User: The target is a GAF domain-containing protein.

Target sequence: MDKNTFYQSLNQQAQGLISGETNVIANMANISALLFMSLEHINWAGFYLVDSDSELVLGPFQGKPACIRIPMGKGVCGTAAALDETQLIADVHQFDGHIACDAASNSEIVIPVHKSGKVVAVLDIDSPQLSRFDLEDQQGLEALIRLFEQQL

Starting minibinder: SIRAEVAGMPADEAVDTITNEIPGLDAANTDDGSGDGAVDELIEEMISVLEELLAAAIASGDDSDEAILLKAMIRNLLRHLRKKRRKRRAAQ

Backbone model:
């Protein structure tokens, strides 16, 4: 199945799962579970929440235990939140300022989540493979986040 | 009718079809309980179809990830539609 067809189906499933629910924690939990069960070759899927101007805090996720707090502007997640920009990272070990919460992770995608025009969280997905995520993954996951944002 | 539209579909396609109707149903902003019975009929029909699909999914005994996801989607859609039905009934 090509990635465009895969993400169309995944987005439909996400829409059904979060349908009519406005609780952010519940929806993040189910989105994390959906991503973790559906994406091949990943080892972590979840959210970090903007807790203050200076920090992200761990939100709902699937995978192994992770860093609880990440400084704004630090690591892939902190960079995505601070710049308000998707970070598509082929090799985390080449990322300046990488925070290694799980030594098994080799590539990563982090997508900002908005409420009322402000970044309130990031979606973070890690893989033990290098270059696991490409522009088609980014497009499909950003579409999923746009669906989620409509419920915020 | 949504029942006629999904007749003969695999369960996942039927659920997707109903899921696609939700944005239009919500955008109509019909919680005021005005006398439009077509909305109430659609909601009741969707609930009825989803209840049948859930019952069949449970009875199958299928424990695959796909079956677990399908049942979760159906339960969440039923919760949404039953809430909308309650709001419309309360406004009438």
């Amino acid at each position: 199945m090509d990635k465009n067809t895969f993400y169309q189906s995944l987005n439909q499933q996400a829409q059904g799962l979060i349908s009519g629910e406005t609780n952010v924690i519940a929806n993040m939990a189910n989105i994390s579970a959906l991503l973790f069960m559906s994406l091949e070759h990943i080892n972590w899927a979840g959210f970090y929440l903007v807790d203050s101007d200076s920090e992200l805090v761990l939100g709902p996720f699937q995978g192994k235990p992770a860093c609880i707090r990440i400084p704004m502007g630090k690591g892939v997640c902190g960079t995505a939140a601070a710049l308000d920009e998707t970070q598509l990272i082929a090799d985390v070990h080449q990322f300046d300022g990488h925070i290694a919460c799980d030594a098994a992770s080799n590539s990563e995608i982090v997508i900002p989540v908005h409420k009322s025009g402000k970044v309130v969280a990031v979606l973070d997905i890690d893989s033990p493979q290098l270059s696991r995520f490409d522009l088609e993954d980014q497009q499909g996951l950003e579409a999923l986040i746009r669906l989620f944002e409509q419920q915020l | 009718s949504i029942r006629a539209e999904v007749a003969g579909m695999p369960a996942d396609e039927a659920v997707d079809t109903i899921t696609n109707e939700i944005p239009g149903l919500d955008a109509a902003n019909t919680d005021d309980g005005s006398g439009d019975g077509a909305v109430d009929e659609l909601i009741e029909e969707m609930i009825s179809v989803l209840e049948e699909l859930l019952a069949a999914a449970i009875a199958s005994g299928d424990d695959s990830d796909e079956a677990i996801l399908l049942k979760a989607m159906i339960r969440n859609l039923l919760r949404h539609l039953r809430k909308k039905r309650r709001k419309r009934r309360a406004a009438q």

Model: Every structure and change in binding described here is predicted, not measured.

User: How does the binder fare with L69K/M73S?

Model: This variant is disfavored by the calculation. In the starting binder, L69 and M73 on helix 4 both rest against target Q13 and L17, and L69 also reaches target L34. The variant cannot be placed reliably. A charge and a small polar group probably suit these target leucines poorly.

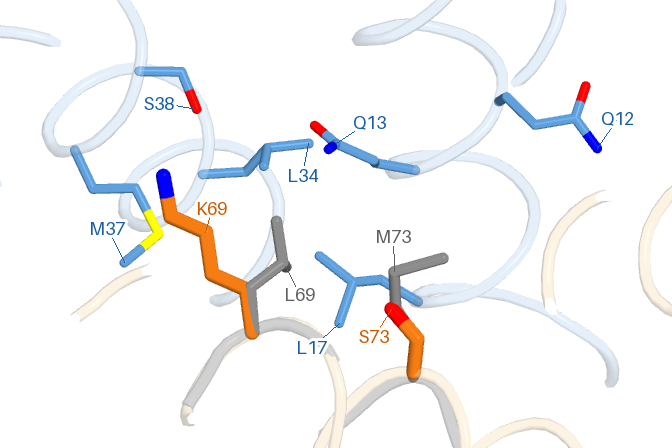
L69K/M73S is overlaid on the earlier pose, with old side chains gray, new ones orange and target residues, including Q13, L17 and L34, blue. These views use one predicted model apiece and draw its polar contacts as dashes; only those that persist from model to model count as bonds in the text.

User: What about D65T/N76D?

Model: The calculation disfavors it relative to the start. On helix 4, binder D65 lies against target M37, while binder N76 hydrogen-bonds to the backbone of target L17. No dependable complex emerges for the variant. Aspartate lacks asparagine's hydrogen-bond donor, which may matter, though D65T could also contribute.

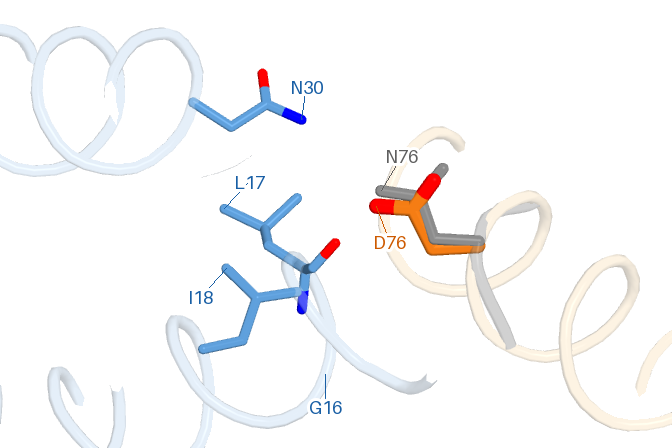
N76D is superimposed on the earlier pose beside target G16, L17 and I18.

User: And D65L/L77R?

Model: It is disfavored. The pair replaces the aspartate next to target M37 and a helix 4 leucine that only grazes target G16 and S19. A long, charged arginine may fit badly there, but the variant's placement is too uncertain to tell.

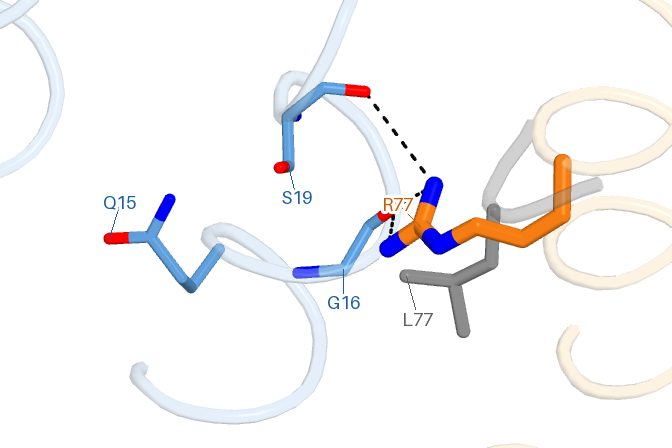
L77R appears with target Q15, G16 and S19.

User: What happens with N20R/A72I?

Model: The starting design is favored over it. Binder N20 on helix 2 hydrogen-bonds to target Q12, and binder A72 on helix 4 brushes target L17. Both replacements are larger, so crowding is plausible, though there is no trustworthy arrangement to confirm it.

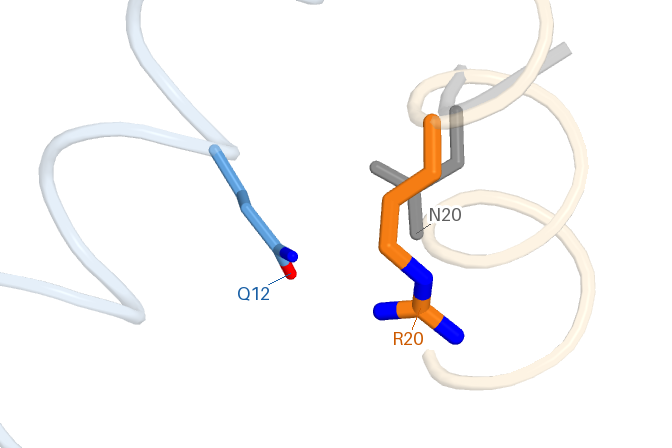
N20R is shown with target Q12.

User: How does T19A/N76W compare?

Model: It is disfavored against the start. Binder T19 on helix 2 leans on target Q15 and makes a backbone hydrogen bond with it. Alanine trims that side chain, while tryptophan puts a bulky ring where binder N76 bonds to the target backbone. Either could hurt, and the new contacts remain unresolved.

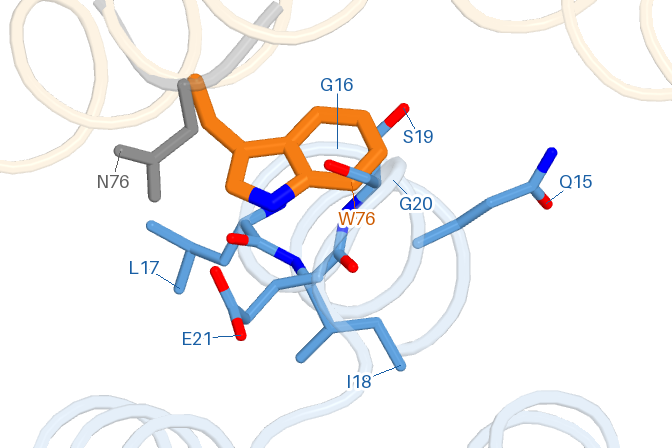
N76W is laid onto the earlier pose alongside target Q15 through E21.

User: What does M73L/N76L do?

Model: The calculation disfavors this pair. Both original residues touch target L17, and the variant has no reliable placement. Leucine keeps binder position 73 nonpolar but changes its shape, and at 76 it cannot form a side-chain hydrogen bond. Simply offering more hydrophobic surface seems insufficient.

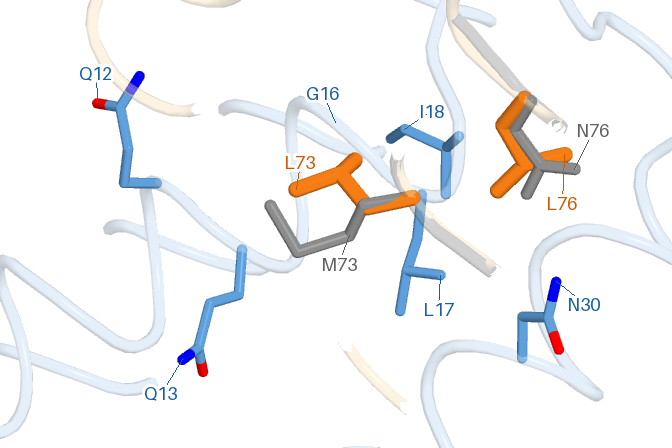
M73L/N76L is overlaid on the earlier pose near target Q13, G16 and L17.

User: And M73N alone?

Model: It is disfavored, so the start remains the current lead. Methionine covers target Q13 and L17, whereas the asparagine variant cannot be positioned with confidence. This single substitution suggests that a short polar side chain is a poor partner for that patch.

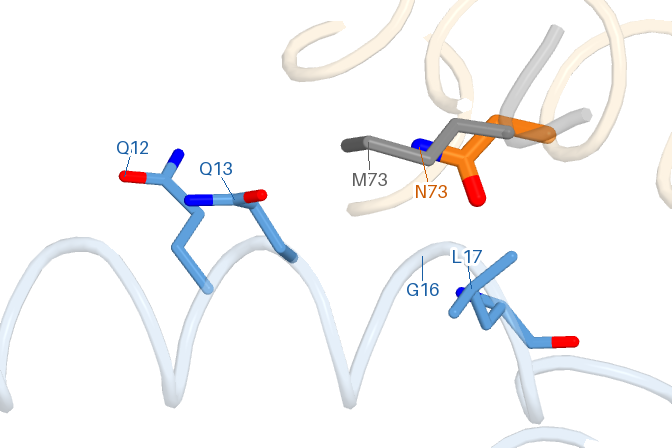
M73N is drawn with target Q12, Q13, G16 and L17.

User: What about D16M/E66Q?

Model: This variant is favored by the calculation and becomes the current lead, carrying both substitutions forward. On helix 2, binder D16 touches target Q12 and makes a backbone hydrogen bond with it; M16 loses the bond but spans target Q12 and Q13. On helix 4, binder E66 has no steady contact, while Q66 skims target Q13 and M37. Binder N76 also gains hydrogen bonds to the backbone of target G16 and S19. Removing negative charge near these neutral residues may help, but neither substitution can be credited alone.

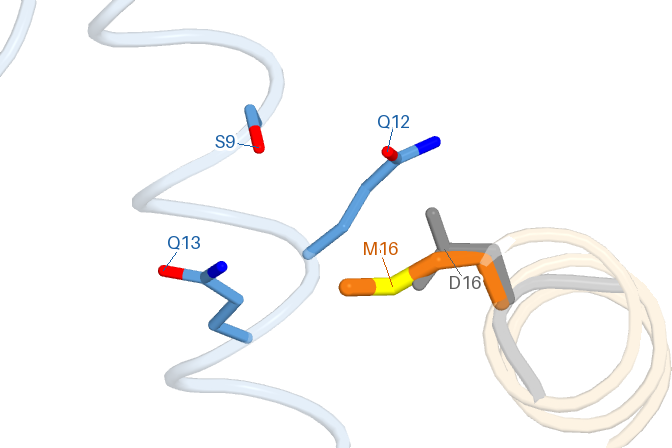
D16M appears beside target S9, Q12 and Q13.

User: How does L69F/L77K fare on that background?

Model: It is strongly disfavored. In the current lead, binder L69 nestles among target Q13, L17 and L34, and binder L77 just reaches target G16. The variant yields no credible complex. Phenylalanine may be too bulky for the first site, or lysine's charge unwelcome at the second.

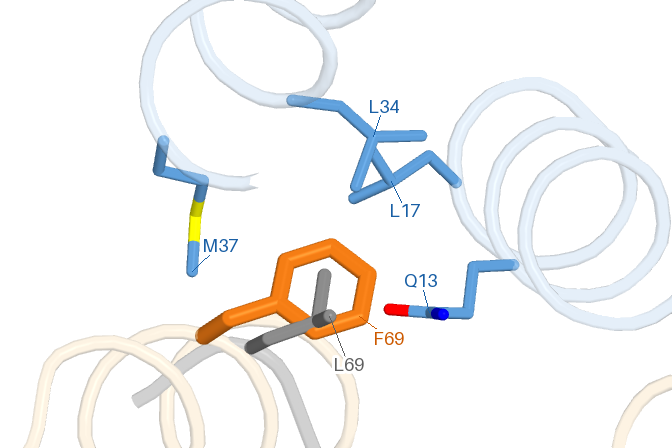
L69F is shown among target Q13, L17, L34 and M37.

User: What is the effect of H80L?

Model: The calculation disfavors it by a wide margin. Binder H80 on helix 4 lies against the target loop at S19 and G20, and with leucine the binder's placement becomes uncertain. Histidine's flat, polar ring probably suits this serine and exposed backbone better than a branched hydrocarbon does.

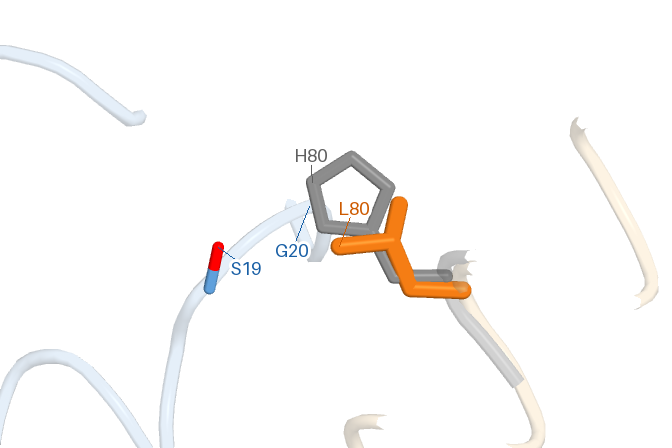
H80L is drawn beside target S19 and G20.

User: And N20D/L77V?

Model: The calculation is essentially indifferent, so neither substitution is kept. Binder N20 only brushes target Q12 in the current lead, whereas D20 hydrogen-bonds to it. Binder V77 sits more firmly against target G16 than leucine does, but binder M73 loses its contact with that glycine. The gains and the loss may cancel.

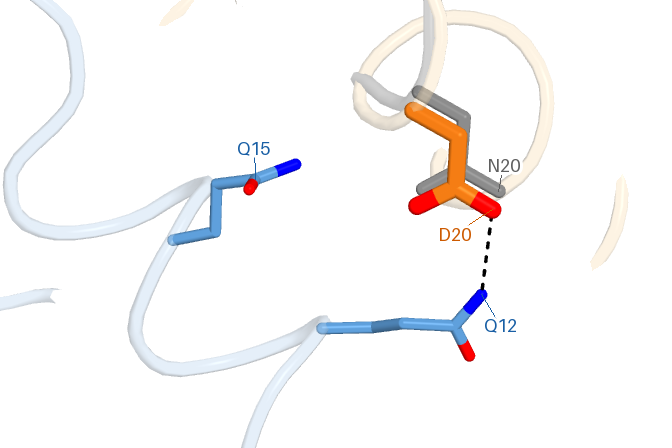
N20D appears with target Q12 and Q15.

User: What about M73I?

Model: It is favored, and I73 joins M16 and Q66 in the current lead. Isoleucine meets the same target residues as methionine, Q13, G16 and L17, while binder T19 gains a backbone hydrogen bond to target Q15. The unchanged partners at position 73 do not explain the result, though a stiffer, beta-branched side chain may fit more snugly against the target helix.

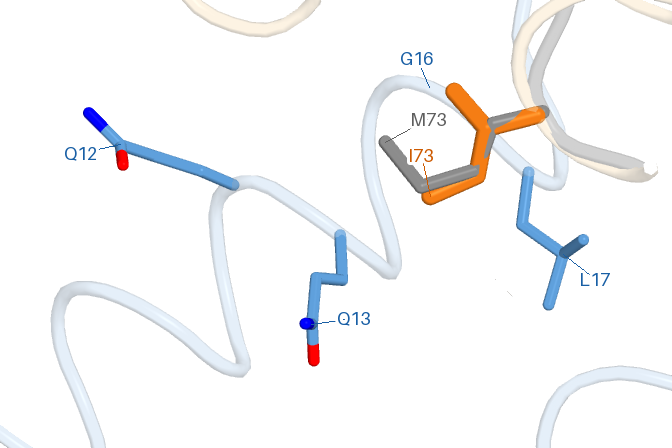
M73I is shown with target Q12, Q13, G16 and L17.

User: How does M16T/H80S compare?

Model: It is disfavored against the current lead. Binder T16 keeps methionine's contact with target Q12. Binder H80, however, rests on the target loop and hydrogen-bonds to S19 and the backbone of G20, which serine hardly reaches. The backbone bond between binder T19 and target Q15 also disappears. Serine's short reach is the likelier cause, although M16T is not excluded.

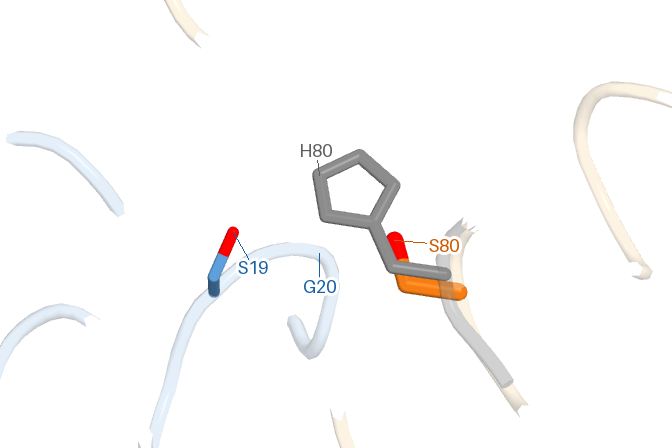
H80S appears next to target S19 and G20.

User: What happens with N20L/I73L?

Model: The calculation heavily disfavors it. Binder N20 makes only glancing contact with target Q12 and Q15, while binder I73 sits against target Q13, G16 and L17. The variant's contacts cannot be assigned reliably. Leucine and isoleucine are isomers, so shape may matter at position 73, but both variants with leucine there carry another substitution.

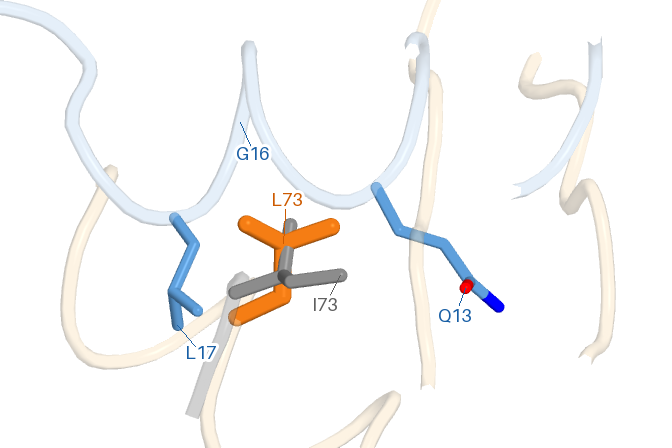
I73L is superimposed on the earlier pose with target Q13, G16 and L17.

User: And M16A/P23A?

Model: This pair is favored and passes into the current lead. Binder A16 keeps the contact with target Q12 and adds a backbone hydrogen bond to it. Binder A23, like the proline, only grazes target Q15. Elsewhere, binder L77 settles against target G16, and binder T19 loses its backbone bond to target Q15. Alanine in place of proline may steady helix 2, though the two effects are not separated. A large side chain appears unnecessary at position 16.

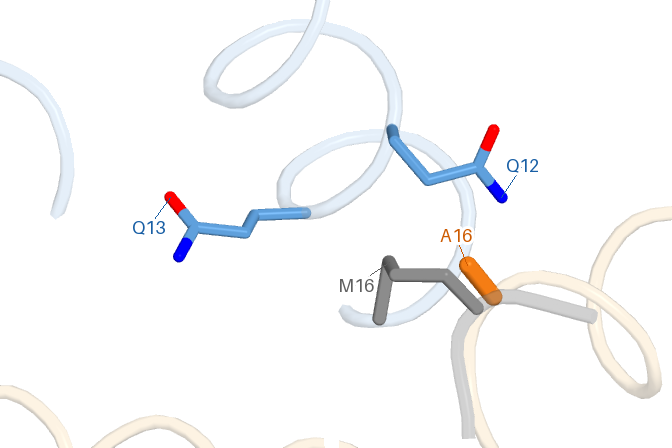
M16A is drawn with target Q12 and Q13.

User: Which design ranks highest overall?

Model: The one carrying D16A/P23A/E66Q/M73I, which the calculation strongly favors over the start and whose interface is confidently predicted.

Its sequence: SIRAEVAGMPADEAVATITNEIAGLDAANTDDGSGDGAVDELIEEMISVLEELLAAAIASGDDSDQAILLKAIIRNLLRHLRKKRRKRRAAQ

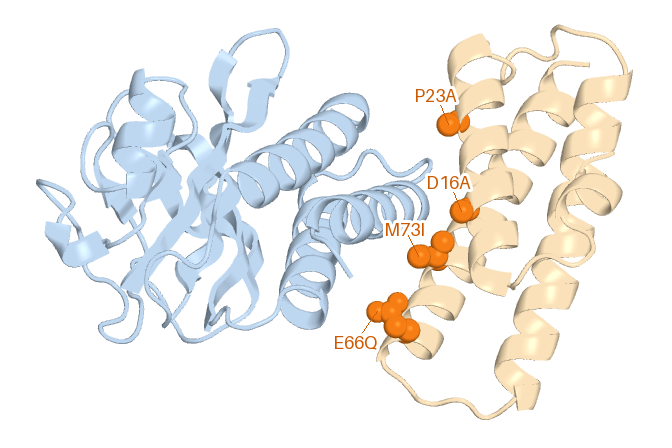
The whole final complex shows the target in pale blue and the binder in pale orange, with side chains that differ from the start as orange spheres.

User: What does this target want from a binder?

Model: The predictions favor a nonpolar patch on binder helix 4, with leucine at 69 against target Q13, L34 and M37, and isoleucine at 73 against target Q13, G16 and L17. Further along, they favor polar side chains that reach the end of the target helix and its loop. Binder N76 hydrogen-bonds to the backbone of target G16, L17 and S19, and binder H80 to target S19 and the G20 backbone. Binder R79 forms a salt bridge with target E21, though no variant tests it.

Around this core, binder D65 meets target M37, binder Q66 hydrogen-bonds to target Q13, and binder L77 covers target G16. Helix 2 contributes small residues, A16 against target Q12 and T19 against target Q15, with alanine at 23.

The clearest things to avoid are asparagine at binder position 73 and leucine at 80, each disfavored alone. Paired substitutions also argue, less directly, against lysine or phenylalanine at 69, serine or leucine at 73, positive charge at 77, serine at 80, arginine or leucine at 20, and replacing D65 or N76.